Engineer: The target is a DUF192 domain-containing protein.

Target sequence: MEAPLKTEEETKLIRIDGKKITVKIADTPEERERGLMGVTKVEGYDGMLFIFGADGDVSFWNKETPLDLDLVWIKDKQVLSVDFLPREPQSGLKILPSPGAIDMVLELPAGQAEEIGIMSGALVSLPPELELK

Starting minibinder: QQFDDDGLDGGQAIRFIYEELAPLSEKRLDEFERAAAKKYPKHADAIKKLMAIVRKAKKAGDLEKYADEFRKLFRENKKLGLAVANAIIEELQ

This is the structural model for those sequences.
């Protein structure tokens, strides 16, 4: 008998232009579809990092997501851009396509990307256990 | 959260599309099909196939019976799910 993996609740530390960001990881299809669904407040961590096995175009949406979010699109350890994804209860359903091929997405509470200073071109540093092959 | 429309595990995308379209009358389904195909002409044939699956599942009252047909169609037609979801939001909101 094996207990469920703790990694779905485990946090990791990443850096963007040197700034520390503590994230939960979504790296399976089920985790990526769940995202921050139902989460009204992010506490004890800063956001969620979505990891895709290969780069490609993806879309994100706000279904059942009661929190306004910044979406940070990442490719090759660089921030491509930051989009705003409003919460579904206020805005209705929204779907945002990536700005081309990406390999990671960081979801933060809205306004946090600006407060941290995350901009296009920012460099992402990952701990070894998250390095893509 | 990801809107997964590649057909491998896109249960939420399939469910959204079905739940928005299945309640529509046949007249409204025809109107939607035409509007979606006009907006996304590269997907016109795939949209027709999608609407046929929606109608079969609606008649049966059983989405799960036809889920694999949806998955296969989305897998074979990249970005079809995104196009149809966007058309739903634009036309049915």
């Amino acid at each position: 008998m094996e207990a469920p993996l703790k990694t779905e609740e485990e946090t990791k530390l990443i850096r963007i232009d040197g700034k520390k960001i503590t994230v939960k990881i979504a790296d399976t299809p089920e985790e990526r579809e769940r995202g921050l669904m139902g989460v009204t407040k992010v506490e004890g961590y800063d956001g969620m990092l979505f990891i895709f096995g290969a780069d490609g175009d993806v879309s994100f949406w706000n279904k059942e997501t009661p929190l306004d979010l910044d979406l940070v699109w990442i490719k090759d350890k660089q921030v491509l851009s930051v989009d705003f994804l409003p919460r579904e209860p206020q805005s209705g359903l929204k779907i945002l396509p990536s700005p081309g091929a990406i390999d990671m997405v960081l979801e933060l509470p809205a306004g946090q990307a600006e407060e941290i200073g995350i901009m296009s071109g920012a460099l992402v540093s990952l701990p070894p256990e998250l390095e893509l092959k | 959260q990801q809107f997964d429309d590649d057909g491998l595990d896109g249960g939420q995308a399939i469910r959204f599309i079905y739940e928005e379209l299945a309640p529509l009358s046949e007249k409204r389904l025809d109107e939607f099909e035409r509007a979606a195909a006009k907006k996304y002409p590269k997907h016109a044939d795939a949209i027709k196939k999608l609407m046929a699956i929606v109608r079969k599942a609606k008649k049966a009252g059983d989405l799960e019976k036809y889920a694999d047909e949806f998955r296969k169609l989305f897998r074979e037609n990249k970005k079809l799910g995104l196009a149809v979801a966007n058309a739903i939001i634009e036309e049915l909101q």

Analyst: All structures and binding changes here are computed predictions, not laboratory measurements.

Engineer: The binder's Phe3 pairs its backbone with target Ser59 and rests against Ser59, Trp61 and Ile95. What does Phe3Tyr do?

Analyst: It is predicted to diminish binding, so the starting design remains the incumbent. Tyrosine keeps those contacts, while binder Gln12 loses a hydrogen bond to target Glu33 and other contacts form. These shifts don't clearly explain the drop.

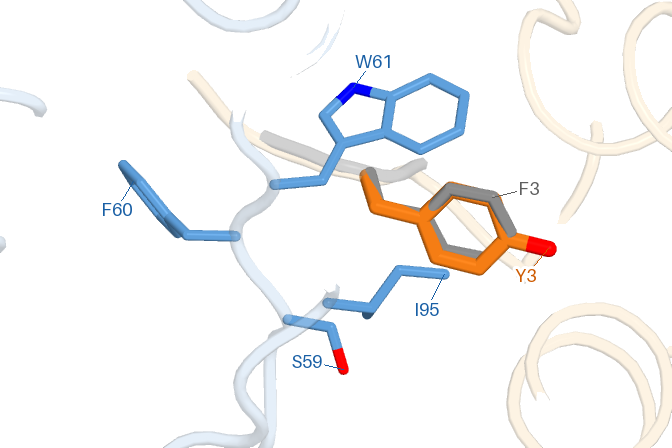
Phe3Tyr beside target Ser59, Phe60, Trp61 and Ile95, with the old side chain gray, the new one orange and target residues blue. These views use one predicted model apiece and draw its polar contacts as dashes; some don't hold up in repeat predictions, and the text doesn't count them.

Engineer: What about Phe3Glu, Lys79Arg and Asn86Lys together? Besides the phenylalanine's contacts, Lys79 forms a salt bridge with target Asp57, and Asn86 grazes target Ile95.

Analyst: This mutant is a much poorer predicted binder, with no reliable bound arrangement. Putting a charge against target Trp61 and Ile95 is plausibly costly, but the three effects can't be separated.

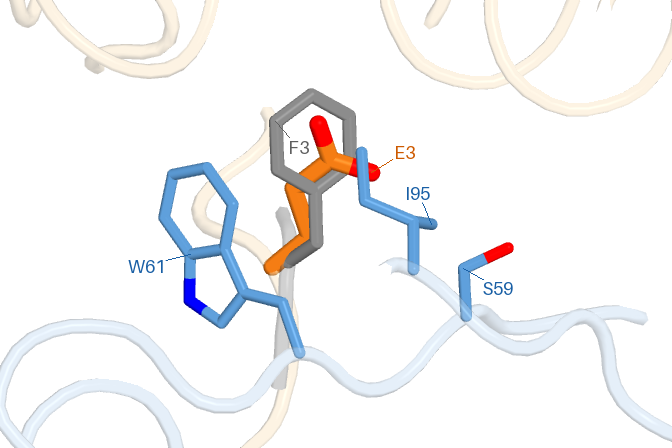
Phe3Glu with target Ser59, Trp61 and Ile95.

Engineer: Ala85, in the binder's fifth helix, only brushes target Ile95. How does Ala85Ile fare?

Analyst: It is predicted to be severely damaging, and the binder's placement becomes uncertain. There may be too little room for a bulky, branched side chain here.

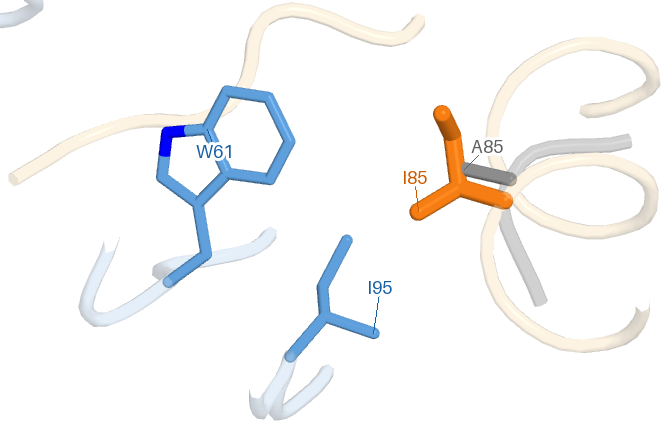
Ala85Ile with target Trp61 and Ile95.

Engineer: Next come Gly11Ala, Gln12Glu and Ile89Met. Gly11 lightly touches target Glu33, Gln12 rests on that glutamate and hydrogen-bonds to its backbone, and Ile89 meets target Leu93 and Ile95.

Analyst: Together they are predicted to diminish binding sharply. No dependable complex emerges. Repulsion between the new Glu12 and target Glu33 is one possibility, though either other mutation could contribute.

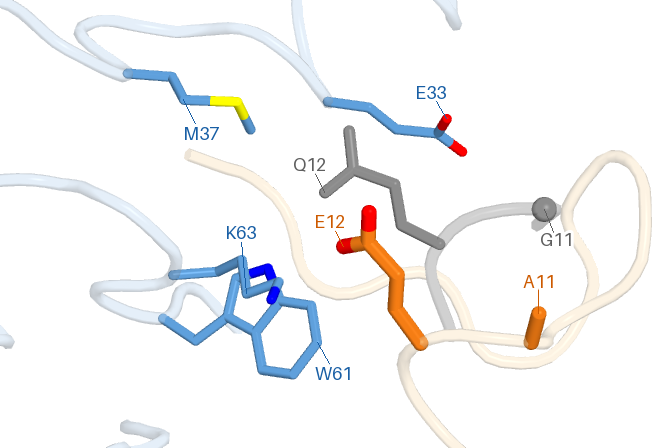
Gln12Glu and Gly11Ala with target Glu33, Met37, Trp61 and Lys63.

Engineer: And Ile89Gly alone, where the fifth helix meets target Leu93 and Ile95?

Analyst: That gives a poorer predicted binder, whose position on the target is unclear. Glycine has no side chain to cover those hydrophobic residues, which probably explains the loss.

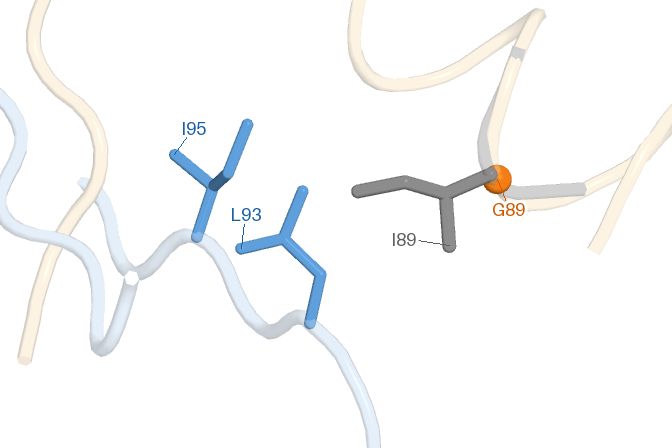
Ile89Gly, laid onto the incumbent's pose, with target Leu93 and Ile95.

Engineer: Consider Gln1Tyr, Gly10Tyr and Lys79Tyr. Gln1 starts the binder's strand, hydrogen-bonding to target Glu33, Trp61, Thr65 and Glu107. In the loops, Gly10 skims target Glu33 and Lys79 pairs with target Asp57.

Analyst: The set is predicted to be tolerated, with little change, so the incumbent stays. Tyr1 keeps its backbone bonds to target Trp61 and Glu107 and spreads over residues including Met37, Phe50 and Lys63. Tyr10 finds no steady partner, while Tyr79 hydrogen-bonds to target Asp57. There seems to be room for a ring at position 1, although gains and losses could be cancelling.

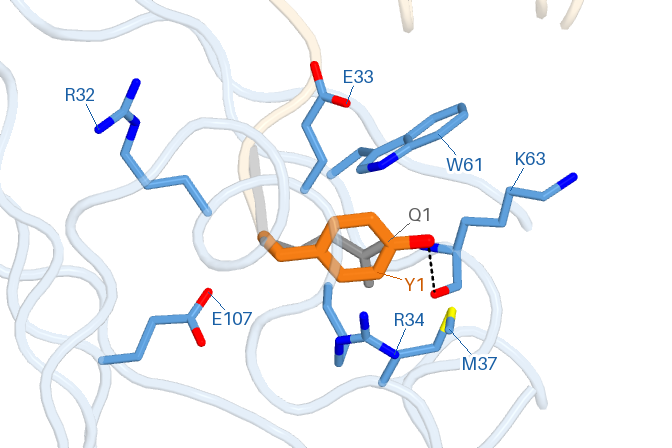
Gln1Tyr with target Glu33, Arg34, Met37, Trp61, Lys63 and Glu107.

Engineer: What happens with Phe3Leu, Lys79Pro and Leu82Lys? Phe3 and Leu82 both lean on target Ile95, and Lys79 has its salt bridge.

Analyst: The combination is predicted to be highly damaging and leaves the binding mode unresolved. Losing the aromatic ring, constraining a loop with proline or placing a charge beside a hydrophobic surface could each be responsible.

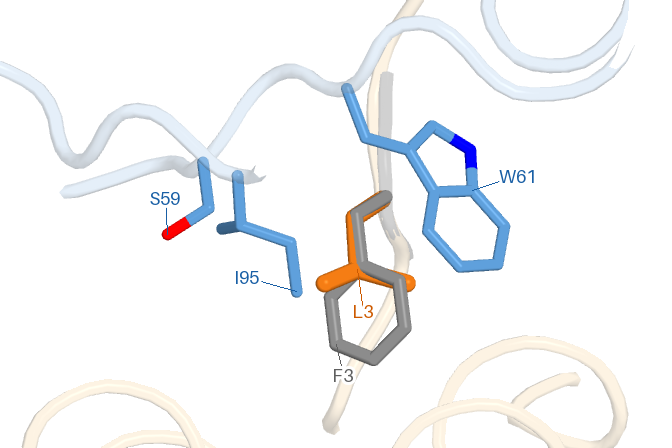
Phe3Leu with target Ser59, Trp61 and Ile95.

Engineer: Now take Gln1Asn, Gln2Leu and Gln12Ala. Gln1 and Gln12 both hydrogen-bond to the backbone of target Glu33. Gln2 bonds to target Arg32 and lies against Arg32, Phe52 and Phe60.

Analyst: This mutant is a far better predicted binder and becomes the incumbent. Asn1 keeps the glutamine's hydrogen-bond partners and now touches target Arg34 and Met37. Leu2 retains the backbone pairing with target Arg32 and adds Val58 to its neighbours, while Ala12 still touches target Glu33 without the hydrogen bond. Elsewhere, binder Asp5 bonds to target Ser59 and binder Asp9 forms a salt bridge with target Arg32, though the Lys79 bridge lapses. Leucine plausibly suits the hydrophobic patch better than glutamine, but no mutant isolates its contribution.

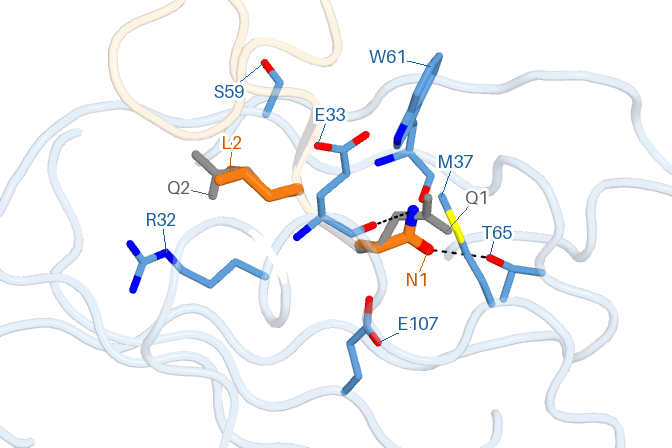
Gln1Asn and Gln2Leu with target Arg32, Glu33, Met37, Trp61, Thr65 and Glu107.

Engineer: Binder Asp5, just past the strand, now hydrogen-bonds to both the backbone and side chain of target Ser59. What does Asp5Met do?

Analyst: It is predicted to diminish binding greatly. Methionine makes no lasting target contact, which suggests that the short, polar aspartate helps secure this end of the strand.

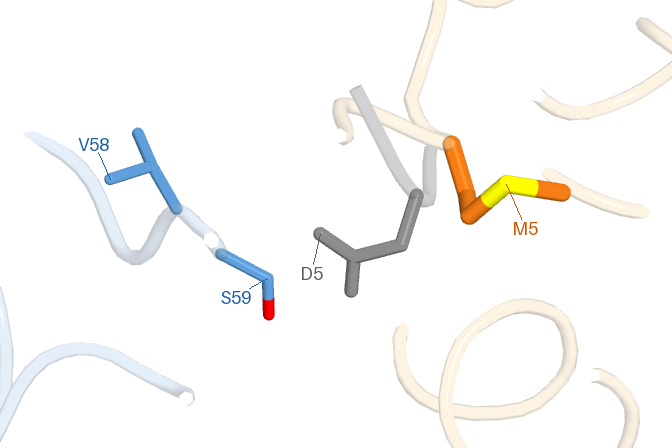
Asp5Met with target Val58 and Ser59.

Engineer: Arg15, in the binder's first helix, makes a salt bridge with target Glu33. How about Arg15Gln?

Analyst: It yields a much poorer predicted binder. The shorter, neutral glutamine has no consistent contact with the target. Losing the charge pair is the likely cause, and new contacts elsewhere don't compensate.

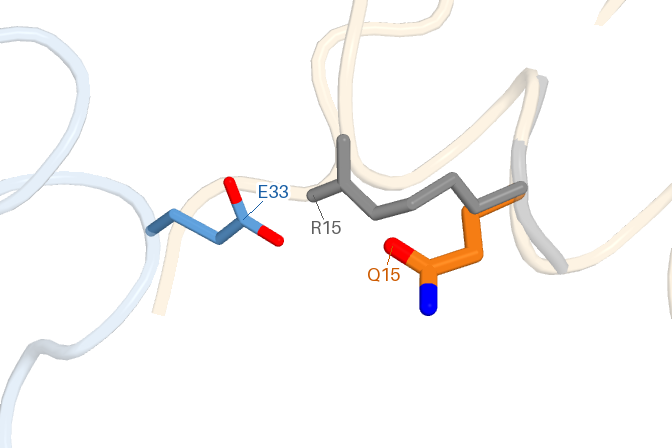
Arg15Gln with target Glu33.

Engineer: Back at binder Ala85, with its faint contact to target Ile95, what comes of Ala85Gly?

Analyst: It is predicted to be advantageous and is carried into the incumbent. Glycine itself still hardly touches target Ile95. However, binder Asp4 gains a backbone pairing with target Ser59, binder Phe3 shifts its packing from target Ser59 to Phe60, and binder Ala12 reaches target Trp61. Binder Leu2 and Asp5 give up some hydrogen bonding. Removing the methyl group may let the surrounding interface settle more comfortably.

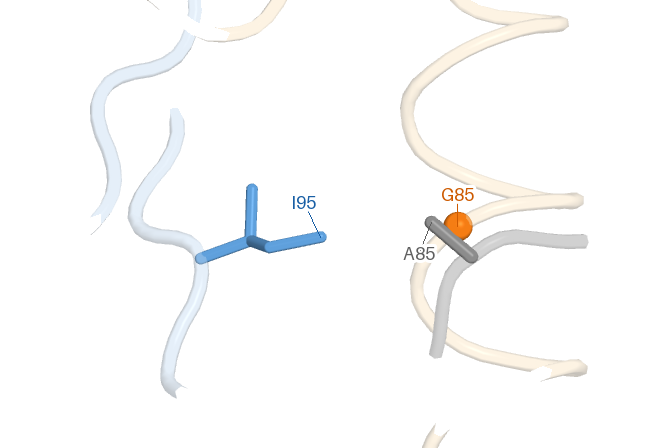
Ala85Gly with target Ile95.

Engineer: Then come Arg15Tyr, Lys79Ala and Gly85Phe. In this incumbent, Arg15 and Lys79 form salt bridges with target Glu33 and Asp57, respectively, and Gly85 sits near target Ile95.

Analyst: They are predicted to be strongly damaging. Phe85 reaches target Trp61, Leu93 and Ile95, but Tyr15 and Ala79 have no stable partners, and binder Asn1 loses its bond to target Glu107. The missing bridges or the bulk at 85 may outweigh the new packing, in line with Arg15Gln and Ala85Ile.

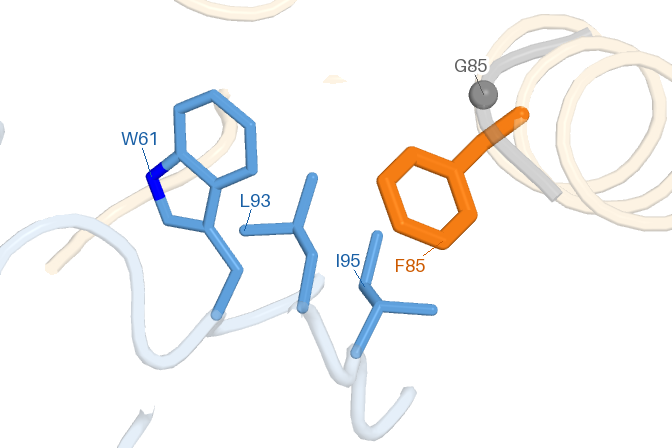
Gly85Phe with target Trp61, Leu93 and Ile95.

Engineer: What of Leu2Phe, Asp4Tyr and Asp9Gln? Leu2 nestles against target Arg32, Phe52, Val58 and Phe60, and Asp4 pairs with the backbone of target Ser59. Asp9 touches target Pro29 and bridges to Arg32.

Analyst: This mutant is a poorer predicted binder. Phe2 and Tyr4 only reproduce the old contacts, while Gln9 loses the salt bridge and scarcely reaches the target. The lost charge may matter, but the larger rings could also carry a cost.

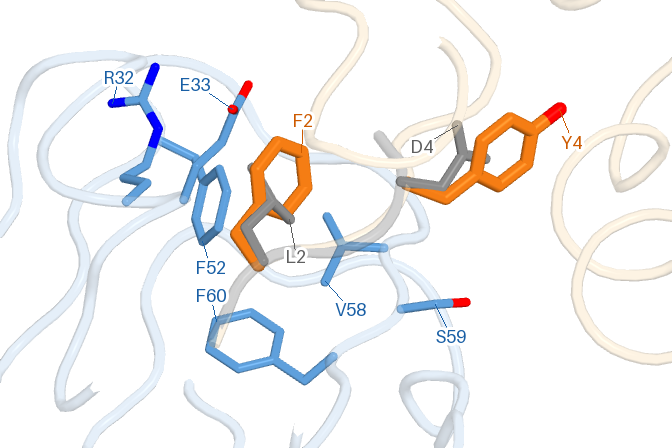
Leu2Phe and Asp4Tyr with target Arg32, Phe52, Val58, Ser59 and Phe60.

Engineer: Binder Phe3 now lies against target Phe60, Trp61 and Ile95. How does Phe3Tyr behave in this setting?

Analyst: Here it is predicted to be tolerated, about level with the incumbent, which keeps phenylalanine. Tyrosine holds the backbone pairing and the contacts with target Trp61 and Ile95, and leans on Ser59 instead of Phe60. Since the same mutation is unfavourable in the starting design, the hydroxyl's cost seems to depend on its surroundings.

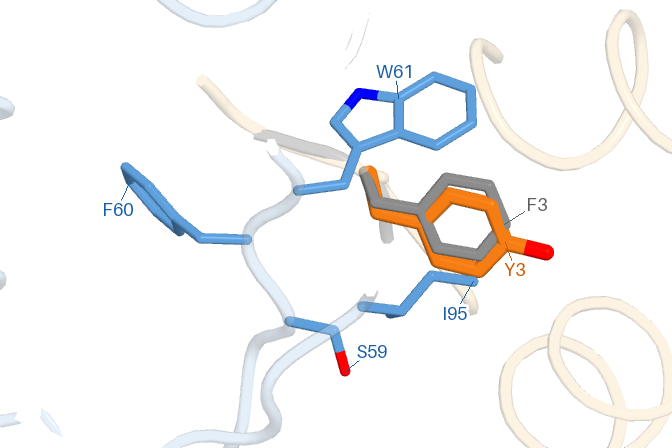
Phe3Tyr with target Ser59, Phe60, Trp61 and Ile95.

Engineer: And Asp4Trp, where the aspartate meets target Ser59 only through the backbone?

Analyst: It is predicted to diminish binding. The backbone bond survives, but the indole adds no target contact. Binder Asn1 changes partners and binder Ala12 leaves target Trp61, so the effect may be indirect; the contacts give no firm explanation.

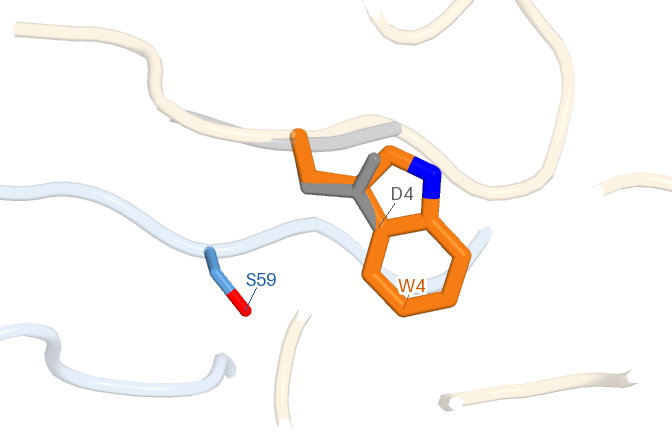
Asp4Trp with target Ser59.

Engineer: How do Asn1Gln, Phe16Tyr and Leu82Phe fare? Asn1 touches target Arg34 and Gly35 and hydrogen-bonds to Leu36, Trp61, Thr65 and Glu107. Phe16 covers target Trp61 and Leu93, and Leu82 covers target Ile95 and Pro97.

Analyst: The trio is predicted to be damaging. Tyr16 and Phe82 keep the same neighbours, while Gln1 bonds to the backbone of target Glu33 instead of Leu36. The binder also loses Asp4's backbone pairing and Lys79's salt bridge, although Asp5 gains bonds to target Ser59. The larger side chains may nudge the binder out of position, but none can be singled out.

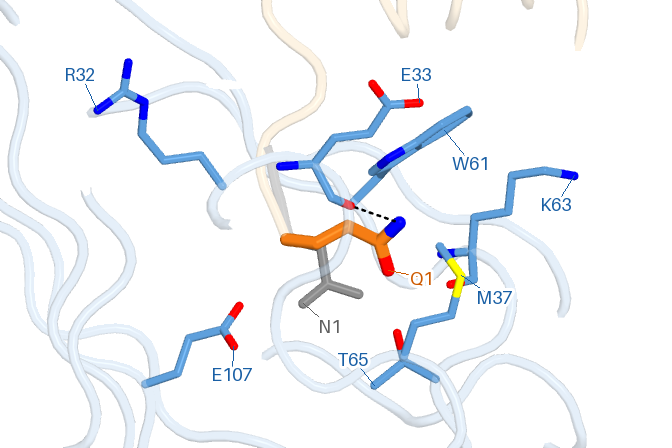
Asn1Gln with target Glu33, Trp61, Lys63, Thr65 and Glu107.

Engineer: Which design comes out best overall?

Analyst: The incumbent carrying Gln1Asn, Gln2Leu, Gln12Ala and Ala85Gly. It is a far better predicted binder than the start, with a confidently modelled interface.

Final sequence: NLFDDDGLDGGAAIRFIYEELAPLSEKRLDEFERAAAKKYPKHADAIKKLMAIVRKAKKAGDLEKYADEFRKLFRENKKLGLAVGNAIIEELQ

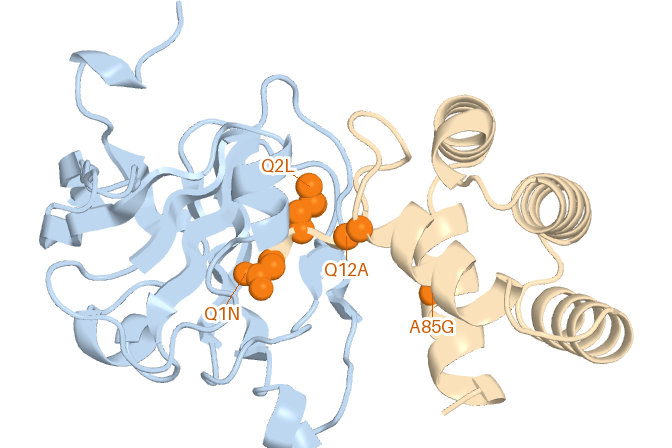
The final complex, with the target pale blue, the binder pale orange and side chains that differ from the start as orange spheres.

Engineer: So what does this target want from a binder?

Analyst: The predictions favour a short N-terminal strand whose backbone pairs with target Arg32, Ser59 and Trp61. On that strand, they favour a compact, polar Asn1 near target Thr65 and a hydrophobic Leu2 against target Phe52, Val58 and Phe60, though these are supported only jointly with Ala12. Binder position 3 suits an aromatic ring over target Trp61 and Ile95, with phenylalanine the safer choice.

Around the strand, the favoured design uses hydrophobic Phe16, Leu82 and Ile89 to cover the target's Trp61, Leu93, Ile95 and Pro97, and keeps position 85 tiny, preferably glycine. Single mutations also support a positive Arg15 opposite target Glu33 and a short, polar Asp5 near target Ser59. The salt bridges from binder Asp9 and Lys79 are less certain, since neither residue is changed alone.

The predictions argue against bulk at binder positions 4 and 85, stripping the side chain from 89 and neutralising 15. More tentatively, they discourage putting charges against the target's hydrophobic surface or an extra acid beside its Glu33.